# Side-chain replacements in a minibinder for an Rrf2 regulator

The target was an Rrf2 family transcriptional regulator from Oceanospirillaceae.

Target sequence: MQLTKQTDYAIRVLIYLATAPRSKLCTVAQLASALDISSNNLAKIVNRFAAQGLITTVRGRHGGMMINTDTLDYRMGDLVVSFETDTELARCEQPLCILSTQCRWRQILAASLHHMIEYMNQYRLRDLLHDSDWLEQVLQLAPQPPSDSLQ

Starting binder: SLEAEFAALEREAEVVIEALIKEEAELRRLKRLLRQVGSGAKGEEYERQIRETERRAHVLIKQLERIMKKFSALEARM

A model of the two together, with the target as the first chain:
């Protein structure tokens, strides 16, 4: 049982943008290189983020994208729900299950999903940045020492 | 004109970004120094300077966010 690739990639992009120095406006090319995600997938994610108000994008010479400050306070469960197209663990509607109107199994699954989302909502996006030094290194955001200073 | 508004916002953004780069570099320098000295009077002084630098950076971040939102609003009018 897995989150969709769409959700997984979206969370990685948010972690990247939240970790990047705020002076650095990020481009799709930088995200593609750092996260190993295709530019087509990233363009869709970026457009979704802009429409949802999670980031602000600007074109032009100094263009790029920047995570909005309020986005850091979003609860992780709410973000996951916003990215997922299916909100049920079972396929009760396509095709319509003959048990769907009063199904106890469907009720158990809905309650289980609710508890999972409530657990994720104990964490905000900013809480994923617990070790910013490690994140900066893995995401290739750490400043490079001068090439001849330590050699 | 819209061109003049874009140019003015670009100048504002450049000023804020340059200031923010300096504050971010200072924050990184102070954090490195704090790690080297650890606790004690010197470490407490670095922690104080870090808090002041973070406060100045936060103001600049909010300014940059506002400028970027103005850019986005201008693009929507085109």
């Amino acid at each position: 049982m897995q989150l969709t690739k769409q959700t997984d990639y979206a969370i990685r992009v948010l972690i990247y943008l939240a970790t990047a120095p705020r002076s650095k406006l990020c481009t799709v090319a930088q995200l593609a290189s750092a996260l190993d995600i295709s530019s087509n997938n990233l363009a869709k994610i970026v457009n979704r983020f802009a429409a949802q108000g999670l980031i602000t994008t600007v074109r032009g010479r100094h263009g790029g994208m920047m995570i909005n400050t309020d986005t850091l306070d979003y609860r992780m469960g709410d973000l996951v729900v916003s990215f997922e197209t299916d909100t049920e663990l079972a396929r009760c509607e396509q095709p319509l299950c003959i048990l769907s109107t009063q199904c106890r199994w469907r009720q158990i699954l809905a309650a289980s999903l609710h508890h999972m989302i409530e657990y994720m909502n104990q964490y905000r996006l900013r809480d994923l940045l617990h070790d910013s030094d490690w994140l900066e290194q893995v995401l290739q955001l750490a400043p490079q020492p001068p090439s001849d200073s330590l050699q | 004109s819209l061109e003049a508004e874009f140019a003015a916002l670009e100048r504002e953004a450049e000023v804020v970004i340059e200031a923010l780069i300096k504050e971010e570099a200072e924050l990184r320098r102070l954090k490195r120094l704090l790690r080297q000295v650890g606790s004690g009077a010197k470490g407490e002084e670095y922690e104080r300077q870090i808090r002041e630098t973070e406060r100045r950076a936060h103001v600049l971040i909010k300014q940059l966010e506002r400028i970027m939102k103005k850019f986005s609003a201008l693009e929507a009018r085109m």

All structures and binding outcomes here were predicted by computer, and none was measured.

## Contacts with the target's loops

Following I21Y and E75L, the binder was predicted to bind far less tightly than the starting design. On the binder's first helix, I21 had grazed target S23, while E75 on the second helix had formed a salt bridge and a hydrogen bond with target R59. A leucine side chain can make neither, but the variant could not be placed reliably, and the replacements' effects could not be separated.

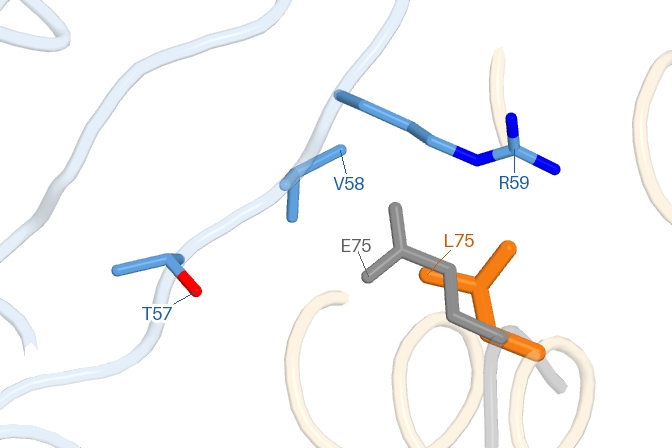
E75L overlaid on the earlier pose, with the old side chain gray, the new one orange, and target T57, V58 and R59 blue. In every panel, a dashed line is a polar contact in that particular model; the text counts only contacts that most of the models share.

The E75Q replacement enhanced predicted affinity, and this variant became the current lead. Glutamine gave up the salt bridge but kept the hydrogen bond to the backbone of target R59. It also rested against target V58, and its own backbone bonded to R59. Hydrogen bonding and fit apparently mattered more here than charge pairing.

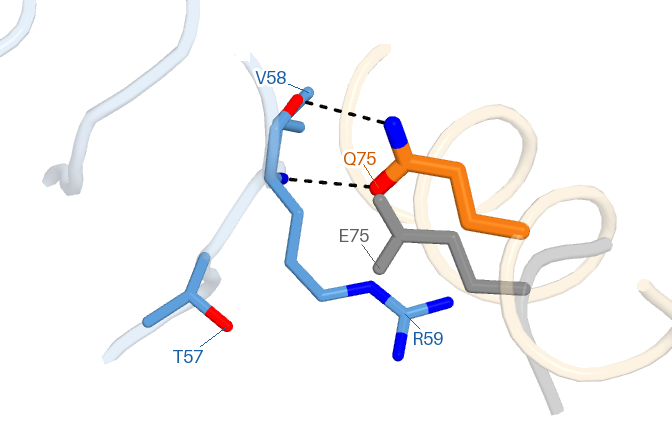
E75Q beside target T57, V58 and R59.

Carrying E24F, the binder was expected to attach far less firmly than the current lead. On the first helix, E24 had hydrogen-bonded to the backbone of target R22 and S23 and to the S23 side chain. A phenyl ring cannot supply these bonds, which may explain why no convincing complex emerged.

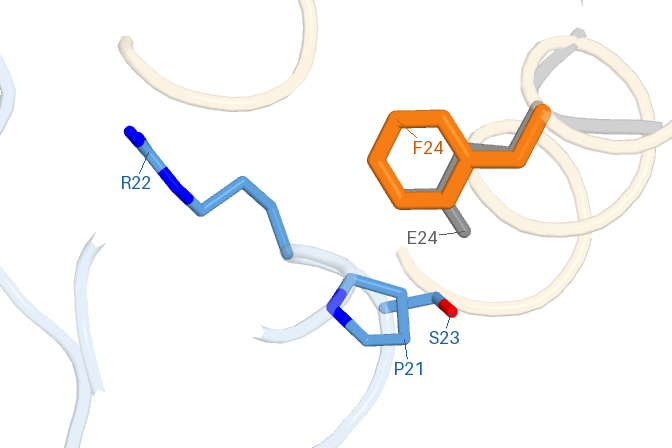
E24F overlaid on the earlier pose, beside target P21, R22 and S23.

## The target's strands and neighboring loops

M68R seemed to diminish modelled affinity greatly. M68, on the binder's second helix, had lain against target L25 and V58, whereas the arginine variant had no dependable placement. This nonpolar patch probably could not compensate a charged group for the water it would have to shed.

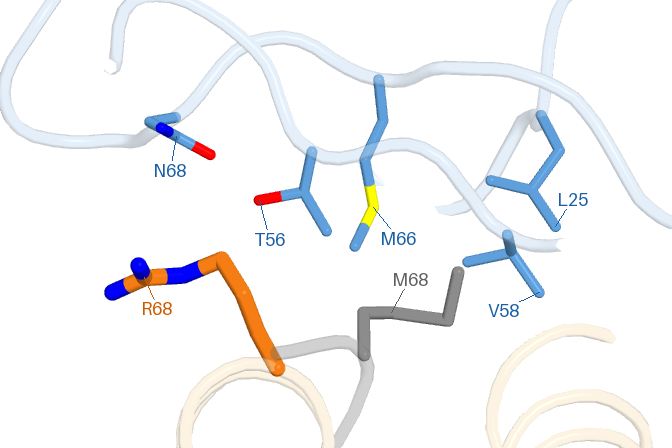
M68R among target L25, T56, V58 and M66.

When the binder underwent I17Q, its complex was predicted to form much more readily. Isoleucine at this first-helix position had only brushed target S23, but glutamine hydrogen-bonded to that residue's backbone. An amide suits a loop whose backbone groups are available for bonding, a likely source of the gain. The current lead now carried I17Q and E75Q.

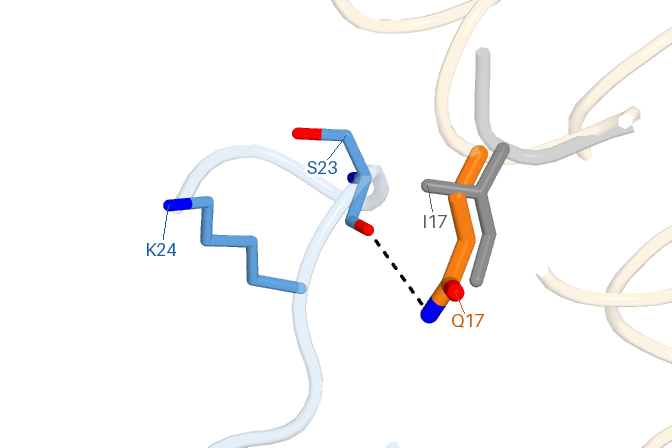
I17Q beside target S23 and K24.

Following Q75D, the binder was expected to bind far less tightly. Aspartate formed a salt bridge with target R59 but lost glutamine's backbone hydrogen bonds and close fit there, and binder K69 left target T56. The shorter side chain may have been unable to reach the target backbone.

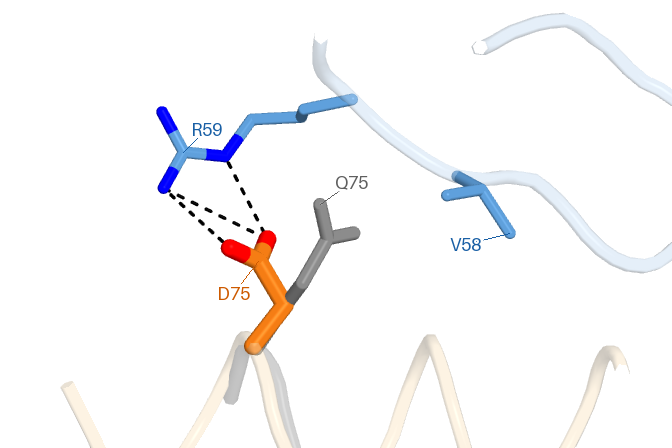
Q75D beside target V58 and R59.

The S72T replacement sharply reduced predicted affinity. Both serine and threonine at this second-helix position hydrogen-bonded to the backbone of target T57, in a strand. Nearby, binder K69 lost target T56, while binder E65 and M68 gained contacts. The added methyl group may have shifted the helix, but the contacts did not explain so large a loss.

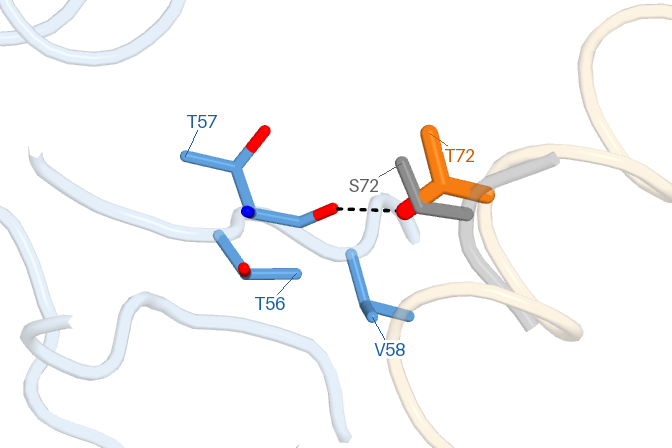
S72T beside target T56, T57 and V58.

Carrying E65H, the binder was predicted to attach much less firmly. On the second helix, E65 had touched target N68 and hydrogen-bonded to the backbone and side chain of target T69. Histidine's ring probably could not reproduce the carboxylate's bonding geometry, although the variant's placement was too uncertain to tell.

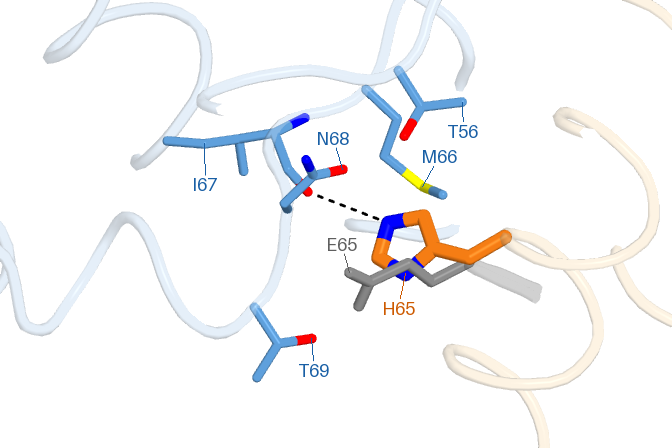
E65H near target M66, N68 and T69.

K69L appeared to diminish computed affinity substantially. Binder K69 had leaned on target T56, which the shorter, branched leucine scarcely reached. Among other shifts, binder S72 lost its hydrogen bond to target T57. A new salt bridge between binder E65 and target R22 was apparently insufficient compensation.

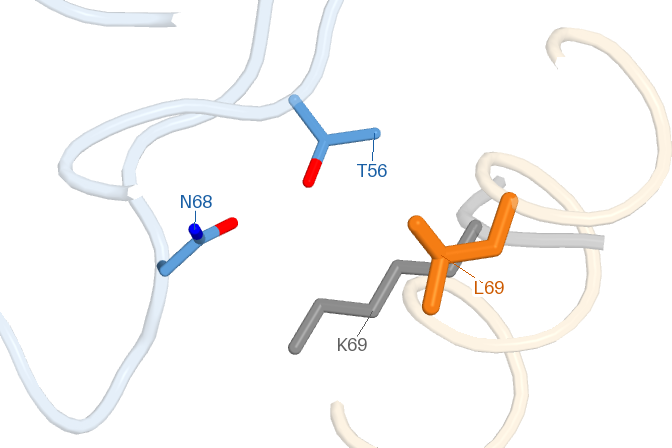
K69L near target T56 and N68.

## Both helices around target R22 and S23

With E24Y and I61T, the complex was predicted to form far less readily. Tyrosine still lay along the target loop and bonded to the R22 backbone, but neither it nor binder Q17 hydrogen-bonded to target S23. Binder T61 touched target R22, as isoleucine had. The lost bonds were a plausible cause, though neither replacement was tested alone.

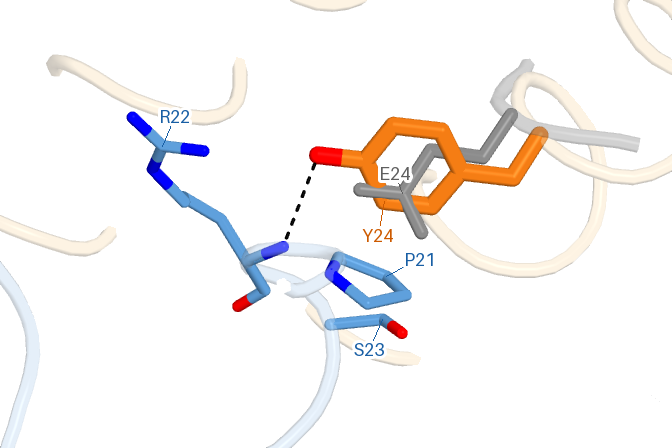
E24Y beside target P21, R22 and S23.

Following L20K and H58F, modelled binding was far weaker. Binder L20 had nestled against target R22 and S23, while H58 on the second helix had only skimmed target T69. Lysine might have been repelled by target R22, but without a trustworthy structure or separate variants, the loss could not be assigned to either replacement.

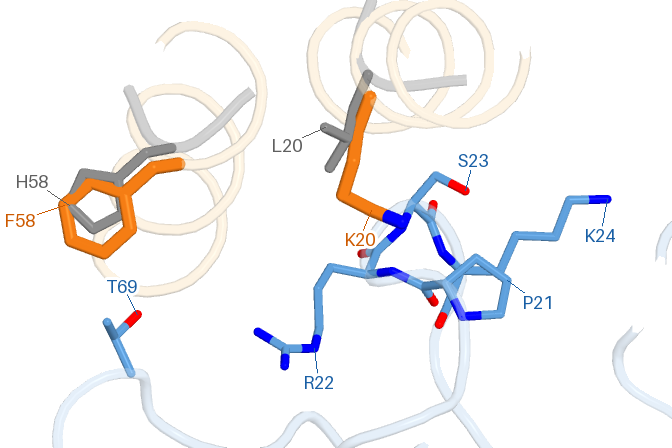
L20K and H58F overlaid on the earlier pose, near target R22, S23 and T69.

The I61E replacement was roughly neutral for predicted affinity and was not retained. Glutamate lay against target R22 as isoleucine had, without forming a salt bridge, and binder M68 gained contact with target M66. Placing opposite charges close together thus brought no evident benefit.

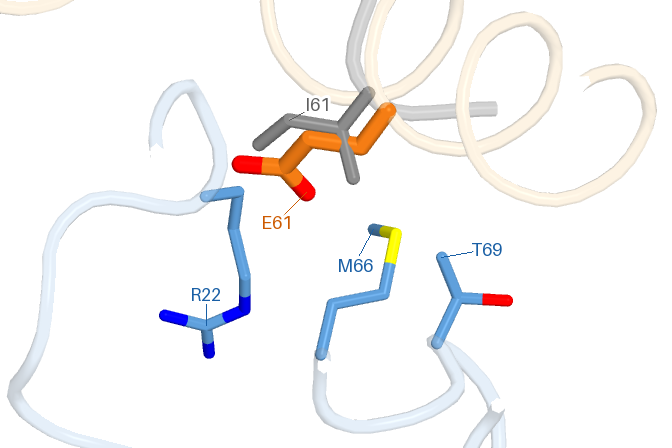
I61E near target R22, M66 and T69.

Carrying L20V, the binder was expected to attach less firmly. Valine, a carbon shorter than leucine, still touched target S23 but no longer reached R22. Despite gains elsewhere, binder L64 also lost target M66, and binder M68 lost target L25. Leucine's reach may have helped to seat both helices.

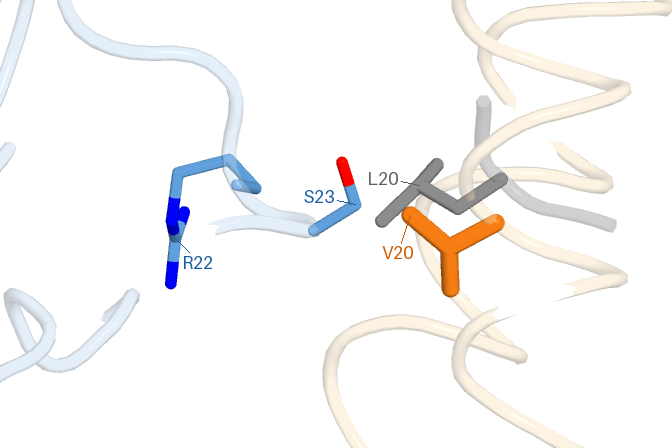
L20V beside target R22 and S23.

L20E seemed to diminish modelled affinity severely. Leucine had fitted against target R22 and S23, but with glutamate no reliable binding arrangement was found, despite the nearby positive charge. Together with the milder loss for valine, this suggested that position 20 needed nonpolar bulk.

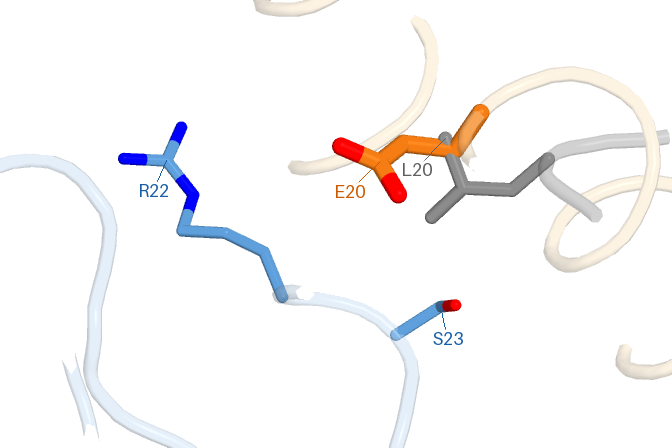
L20E beside target R22 and S23.

When the binder underwent E24R and L64R, its complex was predicted to form much less readily. Binder E24 had bonded to the target loop at R22 and S23, and binder L64 had met target M66. Arginine is a poor substitute for either a hydrogen-bond acceptor or a nonpolar contact, so either replacement could have contributed. The variant's position on the target remained unresolved.

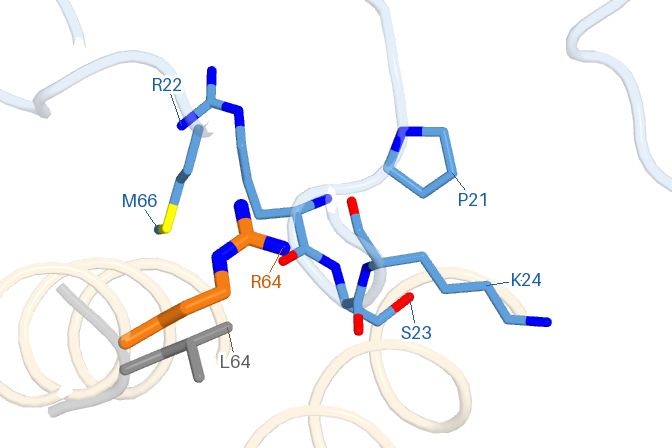
L64R overlaid on the earlier pose, near target R22, S23 and M66.

## The second helix and its surroundings

Following Q75E, which restored the starting residue, the binder was predicted to bind far less tightly. Glutamate regained the salt bridge with target R59, but the hydrogen bond involving its own backbone disappeared. Binder K69 and S72 also lost their respective contacts with target T56 and T57. This reversal supported a preference for the neutral amide.

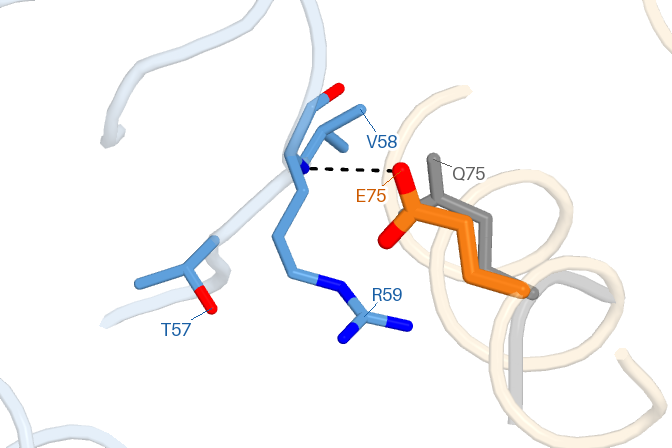
Q75E beside target T57, V58 and R59.

The K62S and M68V replacements were together about neutral for computed affinity and were not carried forward. Serine lost lysine's contact with target T69. Valine kept target L25 and exchanged V58 for T56 and M66, suggesting that this patch could accept another nonpolar shape, although opposing effects might have cancelled.

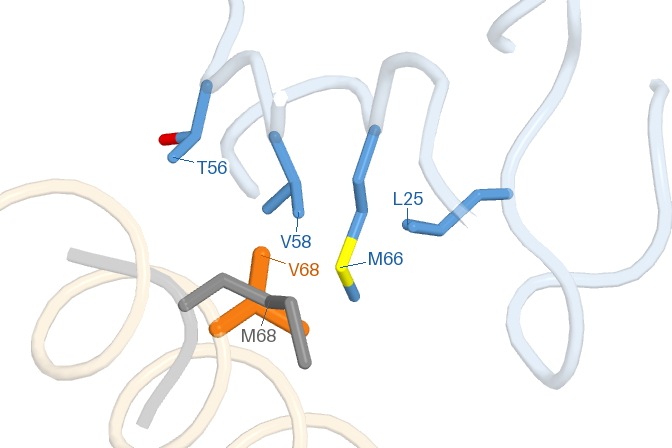
M68V among target L25, T56, V58 and M66.

Carrying E65Q, the binder was expected to attach far less firmly. Glutamine touched target M66 but lost the hydrogen bonds to target T69, and binder K62, K69 and Q75 also lost contacts. An amide replaces one accepting oxygen with a donor, which probably suited T69 poorly. The same exchange that helped at position 75 had the opposite effect here.

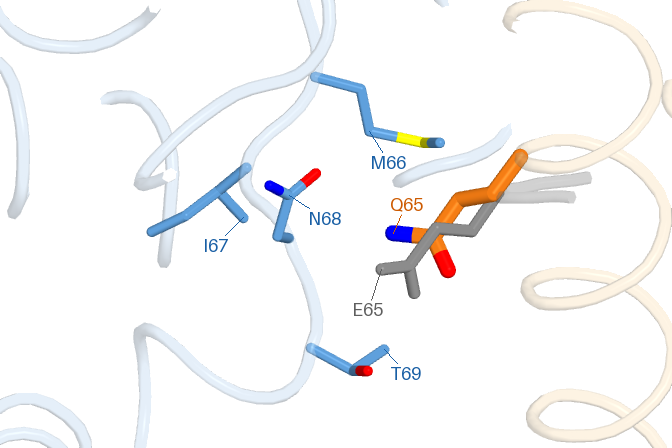
E65Q near target M66, N68 and T69.

I21A and M68L together appeared to enhance predicted affinity, and both entered the current lead. Leucine kept methionine's contacts with target L25 and V58 and added M66. Alanine largely withdrew from target S23, while binder Q17 settled against that serine and binder E65 met target M66. Better filling of the nonpolar patch, more room at the loop, or both could have accounted for the gain.

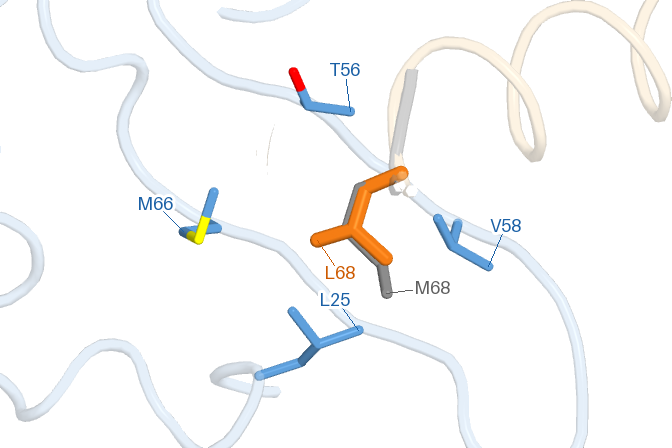
M68L among target L25, T56, V58 and M66.

## The whole interface

The best design combined I17Q, I21A, M68L and E75Q. Its interface was modelled with confidence, and it was predicted to bind far more tightly than the start.

Final binder: SLEAEFAALEREAEVVQEALAKEEAELRRLKRLLRQVGSGAKGEEYERQIRETERRAHVLIKQLERILKKFSALQARM

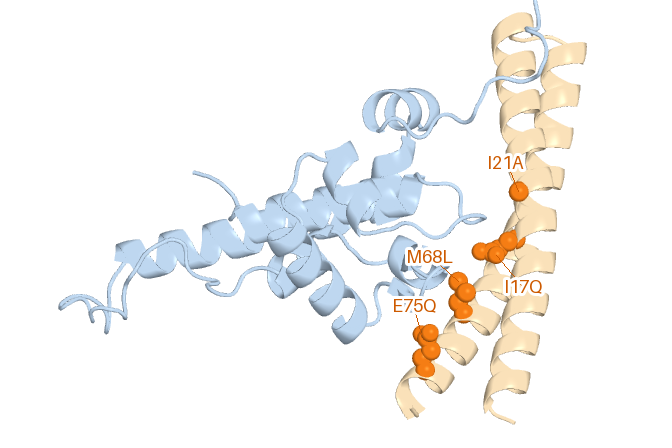
The final complex, with the target pale blue, the binder pale orange, and side chains that differ from the start as orange spheres.

On the binder's first helix, the predictions favored hydrogen-bonding Q17 and E24 around a nonpolar L20, all facing the target loop at S23. Binder R28 against target P143, and R35 paired with target D133, persisted but were never varied.

On the second helix, they favored a nonpolar residue at position 68 against target L25, V58 and M66, flanked by binder L64 and F71. Leucine fared best there, though only tested alongside A21. The surrounding polar positions were exacting: E65 for target T69, K69 for target T56, a small S72 for the target T57 backbone, and a neutral Q75 for target R59. Position 61 accepted either isoleucine or glutamate.

The predictions argued against charged replacements at binder positions 20 and 68, aromatic rings at 24, and acids at 75. In general, they favored close nonpolar contacts and hydrogen bonds to the target's backbone over added salt bridges.